The starting design is a nanobody modelled against a 2Fe-2S ferredoxin-type domain-containing protein from Planctomycetia.

Target: MKRVELQPVGTLMEVSTGTRLLDGLLSMKFELDTACGGKGLCATCHVRVHQGGDELTPRTPREERTLRLLDGADGSSRLACQCHVLGEGIVVELPEGVFVQSADALVQLIGHKADYDYLHPITGKTLIGKGKIITRTLMNLFVTLSEELRKLRDEG

Starting nanobody: EVQLVESGGGLVQPGGSLRLSCAASDYGEVINGSGWYRQAPGKGREFVAAINVNGHTNYADSVKGRFTISRDNSKNTVYLQMNSLRAEDTAVYYCAALRGGRRRQKYWGQGTQVTVSS

Computed backbone of the complex, before any changes:
Amino acid sequence: MKRVELQPVGTLMEVSTGTRLLDGLLSMKFELDTACGGKGLCATCHVRVHQGGDELTPRTPREERTLRLLDGADGSSRLACQCHVLGEGIVVELPEGVFVQSADALVQLIGHKADYDYLHPITGKTLIGKGKIITRTLMNLFVTLSEELRKLRDEG
Amino acid sequence: EVQLVESGGGLVQPGGSLRLSCAASDYGEVINGSGWYRQAPGKGREFVAAINVNGHTNYADSVKGRFTISRDNSKNTVYLQMNSLRAEDTAVYYCAALRGGRRRQKYWGQGTQVTVSS
């Protein structure tokens, strides 16, 4: 078994060598709802690797392309669906926020402060920042979301 | 929204014991991991202990054998039993919790003071 530390809390996730990082997270009851279905095309499984990056399989070409397009990705970034655990000493952190899968979920919140950063599931951009009033005008950010997600799921 | 409330801090002599509690106020949310950090004056926040959803624990080397983290899922409460306390354990202790999934959130409590002094 290999141990992966999940920050910032410092919990350990134990997985067999070669386990896909996404599958390890799912075994810990993280209910990750990947927009692309684990194909390496979206932001929803984006993690930051603070230590032990050499103990994960290298970035795939698909992963590299997607990471270059994600808002806020850097050299520590990985897509959990595209990497496998090979060794010890790996420390990872999931970015905070809520990935918006439909505009309908937000309509009931118009007029209220956002309790979370609301993120675009494909690009990872913060579309509505925590503490901001959710307005009807902000719904314009999501007009094409369903079509974007449908196209994404059809790729690959 | 989960709010974390710490309790159980106080003043204790070296060699003494304290039990810290961290209660989560929003019962309906799944917590994937819980832990304790501490911060002494003039120092950075330091990892102490963590417990995951499956009950597996992780401890900083400086507290192994003296501190025990545990969780009561029926009460949404995480405990830190601190035995054989030393002056260097003096700090503000912060509870932390992680929720993962569609809503990915990290929560921190307000902190509780632990002072170990003769």
């Amino acid at each position: 078994m290999k141990r992966v530390e999940l920050q910032p809390v410092g919990t350990l996730m134990e997985v067999s060598t070669g386990t896909r990082l996404l599958d390890g997270l799912l075994s810990m009851k993280f209910e990750l709802d990947t927009a692309c279905g684990g194909k390496g095309l979206c932001a929803t499984c984006h993690v930051r690797v603070h230590q032990g990056g050499d103990e994960l399989t290298p970035r795939t070409p698909r992963e590299e392309r997607t990471l270059r397009l994600l808002d806020g990705a850097d050299g520590s970034s990985r897509l959990a669906c595209q990497c496998h655990v090979l060794g010890e000493g790996i420390v990872v952190e999931l970015p905070e926020g809520v990935f918006v899968q439909s505009a309908d979920a937000l309509v009931q919140l118009i007029g209220h402060k956002a309790d979370y950063d609301y993120l675009h599931p494909i690009t990872g951009k913060t579309l509505i920042g925590k503490g901001k009033i959710i307005t009807r005008t902000l719904m314009n950010l999501f007009v094409t979301l369903s079509e974007e997600l449908r196209k994404l799921r059809d790729e690959g | 929204e989960v709010q974390l409330v710490e309790s159980g801090g106080g003043l204790v002599q070296p060699g003494g014991s304290l039990r810290l509690s961290c209660a989560a106020s929003d019962y309906g949310e799944v917590i994937n991991g819980s832990g304790w950090y501490r911060q002494a004056p003039g120092k950075g926040r330091e990892f102490v202990a963590a417990i995951n959803v499956n009950g597996h624990t992780n401890y900083a080397d400086s507290v192994k054998g003296r501190f025990t983290i545990s969780r009561d899922n029926s009460k949404n409460t995480v405990y830190l039993q601190m035995n054989s306390l030393r002056a260097e354990d003096t700090a503000v202790y912060y509870c932390a919790a992680l929720r993962g999934g569609r809503r990915r959130q990290k929560y921190w409590g307000q902190g509780t003071q632990v002072t170990v002094s003769s």

Numbering runs sequentially along each chain, with no antibody scheme. All structures and binding changes here come from computation, not experiment.

The binder's CDR2 and neighbouring framework lie against target residues Pro8 to Leu12, while CDR1 and CDR2 meet target Met28 and Lys29. An arginine-rich CDR3 reaches target Phe30, Glu31 and the loop from Leu94 to Phe99. Substitutions are always in the binder, and "the parent" is the best design so far.

## Variant 1

Q: Val53 packs on target Met28 and Lys29; Gly33 and Gly101 make little contact. What is the expected effect of Gly33Asn, Val53Gly and Gly101Glu?

A: Much weaker predicted binding, with no reliable pose. Lost valine packing, crowding at 33 or repulsion between Glu101 and target Glu31 could each contribute.

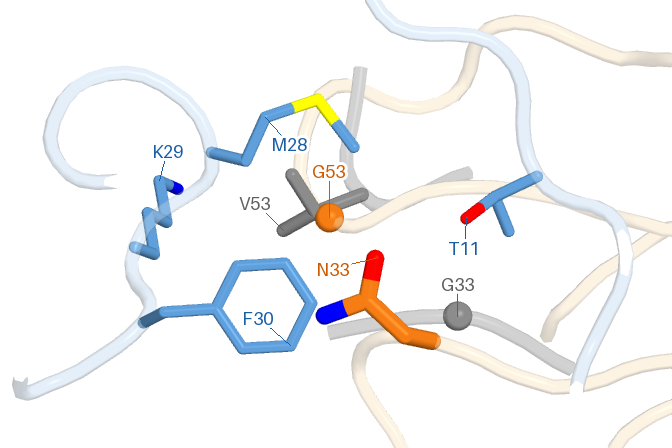
Gly33Asn and Val53Gly near target Thr11, Met28, Lys29 and Phe30, with old side chains gray, new ones orange and target residues blue. These views use one predicted model apiece and draw its polar contacts as dashes; the text goes by what most predictions agree on, which may be fewer bonds.

## Variant 2

Q: Val53 rests on target Met28 and Lys29; Gly100 grazes target Phe30 and Glu31. Is Val53Ile with Gly100Leu predicted to bind more strongly than the parent?

A: No, more weakly. Ile53 keeps valine's contacts and Leu100 reaches target Phe30 and Leu94, but binder Asn32 and Leu98 each lose a contact. The added bulk may displace them.

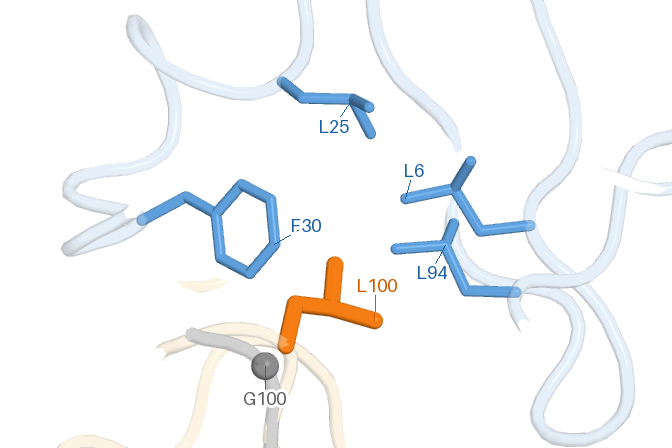
Gly100Leu near target Leu6, Leu25, Phe30 and Leu94.

## Variant 3

Q: Ser34 skims target Val9 and Thr11; Arg103 packs on target Val98 and Tyr116. Does Ser34Met with Arg103Gly outperform the parent in predicted binding?

A: Yes, and both are carried forward. Neither new residue makes much contact, and binder Arg102 loses its salt bridge to target Asp33, so the contacts do not explain the gain.

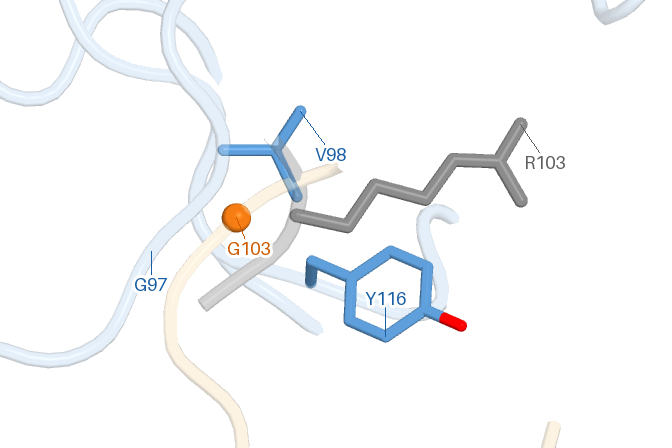
Arg103Gly near target Gly97, Val98 and Tyr116.

## Variant 4

Q: Met34 brushes target Val9 and Thr11, and Arg102 brushes target Glu31 and Val98. How should Met34Thr with Arg102Tyr affect binding?

A: They are expected to diminish it. The pose changes: Thr34 has no lasting contact, and Tyr102 lies among target Leu25, Phe30, Leu32, Leu94 and Pro95. Reaching that hydrophobic patch may cost the original fit.

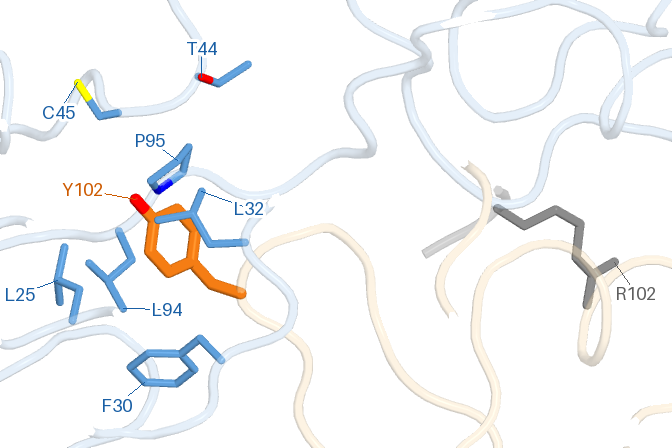
An overlay of Arg102Tyr near target Leu25, Phe30, Leu32 and Leu94.

## Variant 5

Q: Arg104 packs on target Leu94 and pairs backbones with target Gly97; Ala97 and Tyr107 hardly touch the target. Do Ala97Leu, Arg104Thr and Tyr107Met make a stronger predicted binder?

A: No, a far weaker one, without a dependable pose. Changes at the base of CDR3 may unsettle the loop, but no substitution is isolated.

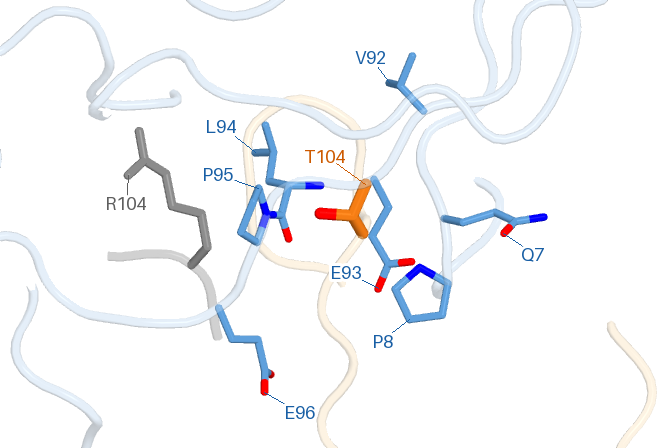
An overlay of Arg104Thr near target Leu94, Pro95 and Glu96.

## Variant 6

Q: Gly101 grazes target Glu31; Gln105 packs on target Tyr116. Is Gly101Pro with Gln105Leu predicted to outperform the parent?

A: No, it falls far short. Leu105 leaves target Tyr116, and backbone hydrogen bonds to target Glu31, Glu96 and Gly97 disappear. Proline's rigidity may distort CDR3.

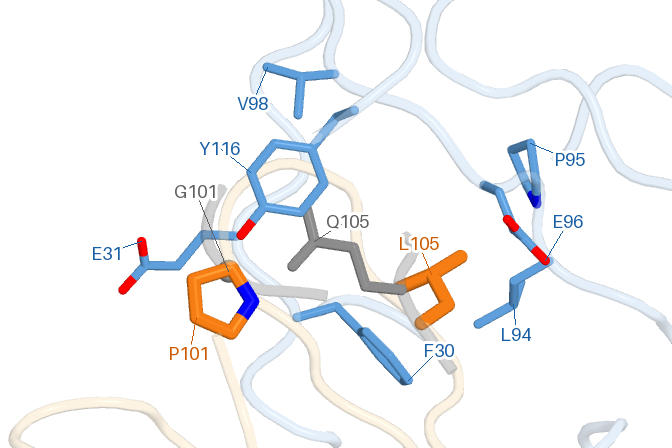
Gln105Leu and Gly101Pro near target Glu31, Glu96 and Tyr116.

## Variant 7

Q: Ala50 packs on target Val9 to Thr11, Ile51 skims target Thr11, and Arg104 meets target Leu94 and Gly97. What is expected from Ala50Trp, Ile51Thr and Arg104Gln?

A: A large drop in predicted binding, and no trustworthy pose. Tryptophan plausibly cannot fit where alanine lies so close to the target.

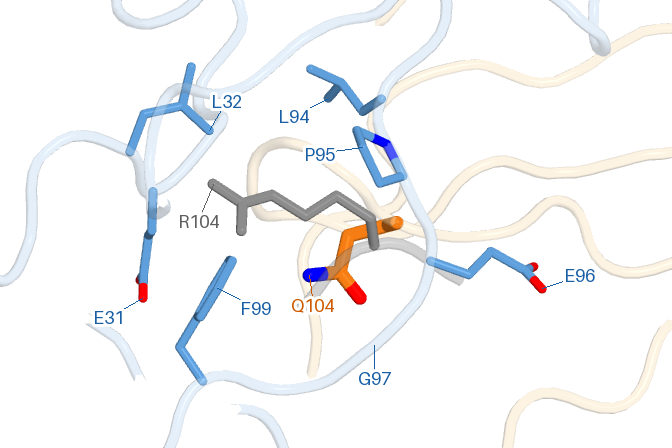
An overlay of Arg104Gln near target Leu94, Pro95 and Gly97.

## Variant 8

Q: Arg102 brushes target Glu31 and Val98; Lys106 packs on target Pro8 and bonds through its backbone to target Glu96. Is Arg102Tyr with Lys106Thr a stronger predicted binder?

A: Yes, and it becomes the parent. Tyr102 packs on target Val98 and Tyr116. Thr106 keeps lysine's contacts and adds a hydrogen bond to target Glu96, which may anchor the loop. Arg102Tyr fared differently in variant 4, so its companion seems to matter.

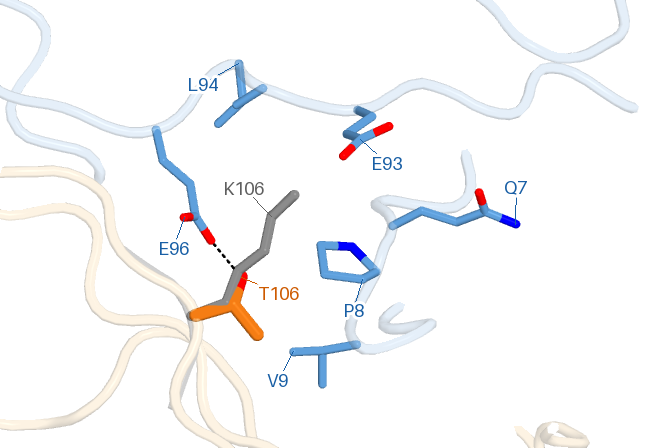
Lys106Thr near target Pro8, Leu94 and Glu96.

## Variant 9

Q: Leu98 packs on target Phe30; Arg104 contacts target Leu94, Pro95 and Gly97. Does Leu98Phe with Arg104Tyr outperform the parent in predicted binding?

A: No, they perform about alike, and the parent stays. Both rings pack widely, including on target Phe30 and Leu94, but lost hydrogen bonds to target Glu31, Pro95 and Tyr116 may offset that.

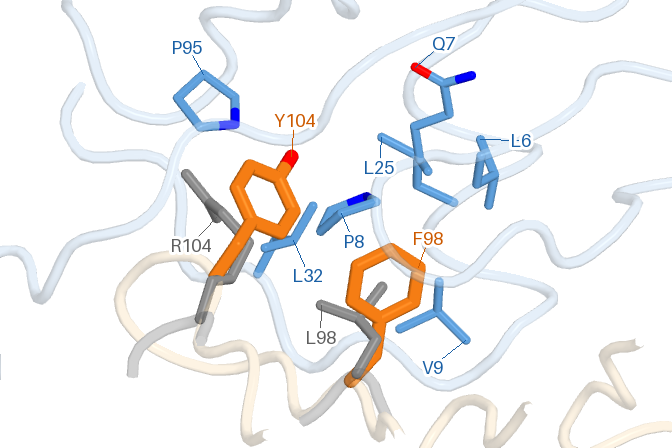
Arg104Tyr and Leu98Phe near target Leu6, Val9, Leu32 and Pro95.

## Variant 10

Q: His56 grazes target Glu14, Arg104 contacts target Leu94, Pro95 and Gly97, and Gln105 packs on target Tyr116. What should His56Leu, Arg104Ser and Gln105Arg do to binding?

A: They are expected to enhance it, and all are kept. Leu56 packs on target Leu12, Ser104 retains target Leu94 and Gly97, and Arg105 spans target Val98 and Tyr116. Binder Asn54 gains a hydrogen bond to target Ser27's backbone. The extra packing may help, though the credit is shared.

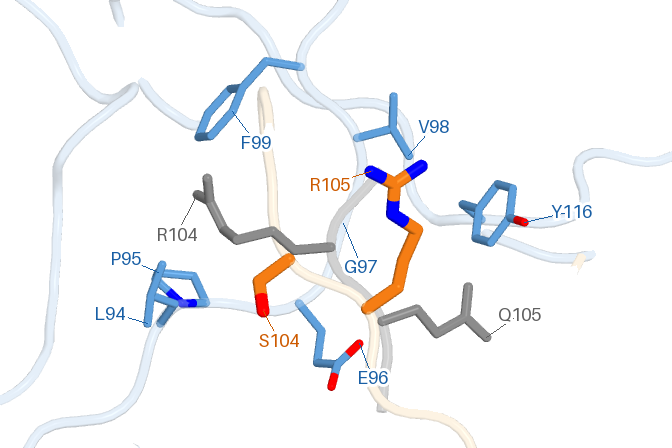
Arg104Ser and Gln105Arg near target Leu94, Gly97, Val98 and Tyr116.

## Variant 11

Q: Asn58 bonds to target Gly10 and packs on target Leu12, Tyr102 pairs backbones with target Glu31 and Phe99, and Gly103 makes little contact. Do Asn58His, Tyr102Asn and Gly103Ser give a stronger predicted binder?

A: No, a weaker one. His58 keeps asparagine's contacts, but Asn102 loses target Phe99. Ser103 packs on target Val98 while binder Arg105 leaves it, suggesting a less favorable loop arrangement.

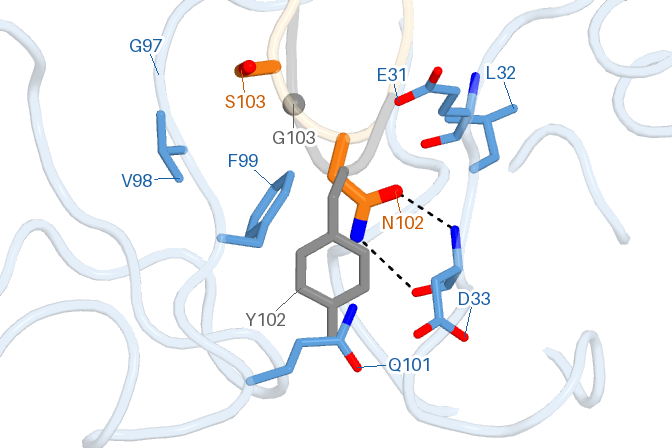
Tyr102Asn and Gly103Ser near target Glu31, Asp33, Val98 and Phe99.

## Variant 12

Q: Asn32 bonds to the backbone of target Met28 and Lys29, Gly33 skims target Val9 and Thr11, and Ser104 meets target Leu94 and Gly97. Are Asn32Phe, Gly33Ser and Ser104His predicted to outperform the parent?

A: No, they underperform by a wide margin. Ser33 and His104 add packing, but Phe32 makes no stable contact. Losing asparagine's hydrogen bonds is a likely cost.

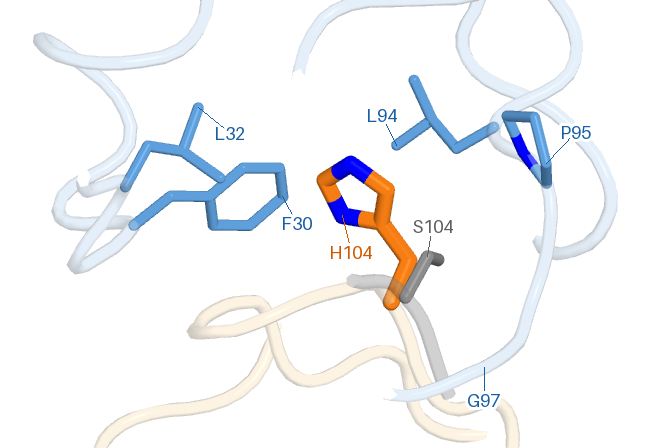
Ser104His near target Phe30, Leu94 and Gly97.

## Variant 13

Q: Gly33 and Ala97 lie lightly against target Val9, and Gly100 against target Phe30 and Glu31. What is the expected effect of Gly33Leu, Ala97Lys and Gly100Ala?

A: Sharply diminished predicted binding, with no convincing pose. Positions 33 and 97 may lack room for larger side chains.

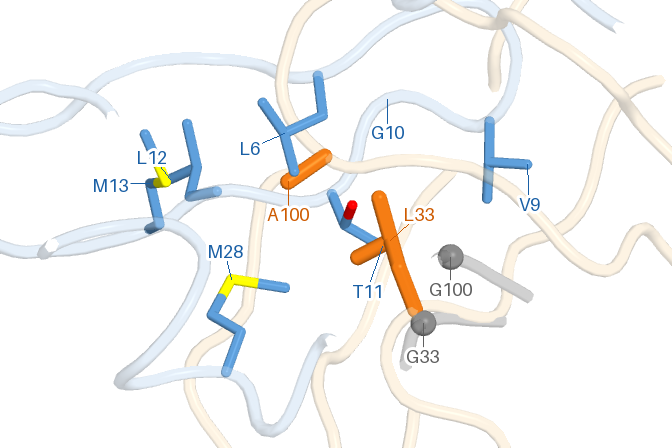
An overlay of Gly100Ala and Gly33Leu near target Val9, Thr11 and Met28.

## Variant 14

Q: Gly33 skims target Val9 and Thr11, Leu98 packs on target Val9 and Phe30, and Arg105 on target Val98 and Tyr116. Do Gly33Met, Leu98Arg and Arg105Lys strengthen predicted binding?

A: No, they weaken it greatly. The pose shifts, Met33 meets target Phe30, and Arg98 and Lys105 lose the old packing. A charge at 98 probably suits this hydrophobic surface poorly.

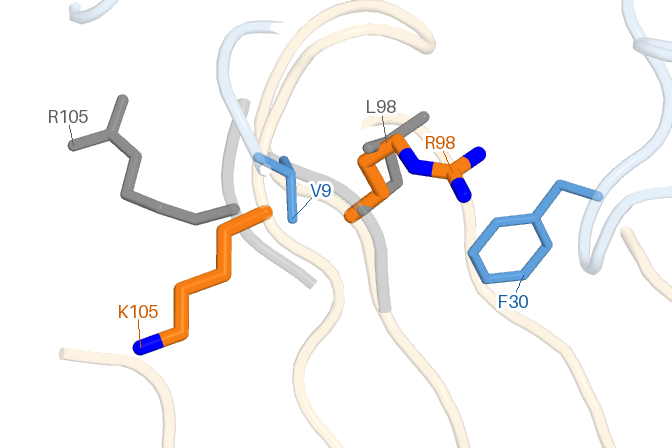
An overlay of Leu98Arg and Arg105Lys near target Val9 and Phe30.

## Variant 15

Q: Ala50 packs on target Gly10 and Thr11; Ser104 meets target Leu94 and Gly97. Is Ala50Tyr with Ser104Tyr predicted to outperform the parent?

A: No, it does far worse and has no reliable pose. Tyr104 was tolerated in variant 9, so crowding at 50 is the likelier cause.

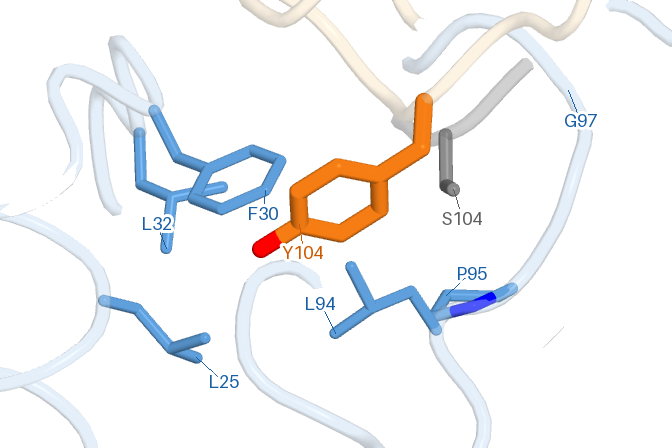
Ser104Tyr near target Phe30, Leu32, Leu94 and Pro95.

## Variant 16

Q: Gly100 and Gly101 both graze target Phe30 and Glu31. How should Gly100Leu with Gly101Arg affect binding?

A: They are expected to enhance it, and both carry forward. Leu100 packs on target Phe30 and pairs backbones with target Glu31, while Arg101 forms a salt bridge with that glutamate. The opposite charges plausibly help; Gly100Leu brought no net gain in variant 2's setting.

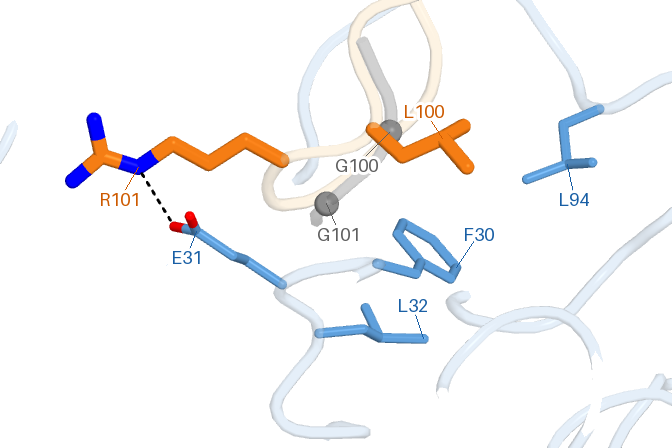
Gly100Leu and Gly101Arg near target Phe30, Glu31 and Leu32.

## Variant 17

Q: Asn54 bonds to target Ser27's backbone; Leu56 packs on target Leu12, Met13 and Glu14. Is Asn54Gln with Leu56Asn a stronger predicted binder?

A: No, weaker. Gln54 keeps the bond, but Asn56 retains only target Glu14, pointing to lost hydrophobic packing.

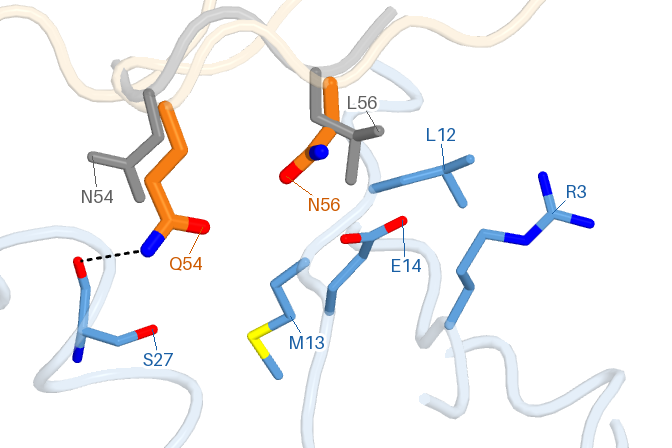
Leu56Asn and Asn54Gln near target Leu12, Met13, Glu14 and Ser27.

## Variant 18

Q: Tyr102 pairs backbones with target Glu31 and Phe99; Thr106 packs on target Pro8 and bonds to target Glu96. Does Tyr102Arg with Thr106Ser outperform the parent in predicted binding?

A: No, they are about level, so the parent stays. Arg102 packs less but keeps both backbone bonds, and Ser106 keeps threonine's contacts. Those bonds and the hydroxyl seem to matter more than the ring.

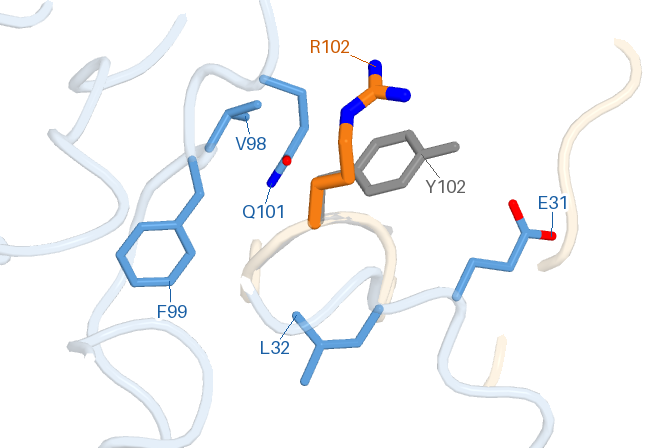
Tyr102Arg near target Glu31, Leu32, Phe99 and Gln101.

## What the predictions favor

The best design is variant 16, with a confidently modelled interface and far better predicted binding than the start. It carries Ser34Met, His56Leu, Gly100Leu, Gly101Arg, Arg102Tyr, Arg103Gly, Arg104Ser, Gln105Arg and Lys106Thr.

Final nanobody: EVQLVESGGGLVQPGGSLRLSCAASDYGEVINGMGWYRQAPGKGREFVAAINVNGLTNYADSVKGRFTISRDNSKNTVYLQMNSLRAEDTAVYYCAALRLRYGSRTYWGQGTQVTVSS

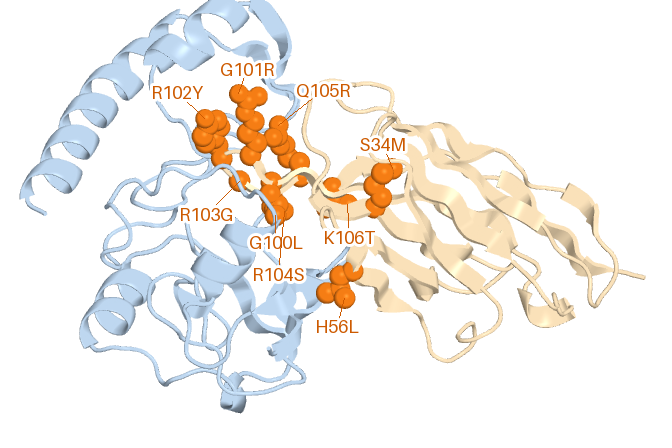
The final complex, with the target pale blue, the binder pale orange and changed side chains as orange spheres.

Because substitutions came in groups, individual preferences are inferences. The predictions favor hydrophobic side chains at binder 56, 98 and 100, against target Leu12, Val9 and Phe30 respectively. They favor arginine at 101 facing target Glu31, arginine at 105 across target Val98 and Tyr116, and a small hydroxyl side chain at 106 for target Glu96.

Hydrogen bonds to the target's backbone run throughout: from the side chains of binder Asn32, Tyr37, Asn52, Asn54 and Asn58, and from the main chain at 100, 102 and 104. Positions 102 and 104 accept varied side chains while that pairing holds.

The predictions disfavor variants that enlarge binder Gly33, Ala50 or Ala97, replace Asn32 with phenylalanine, put a charge at 98, or place glutamate or proline at 101. Extra packing is not expected to pay when it costs hydrogen bonds or moves the pose.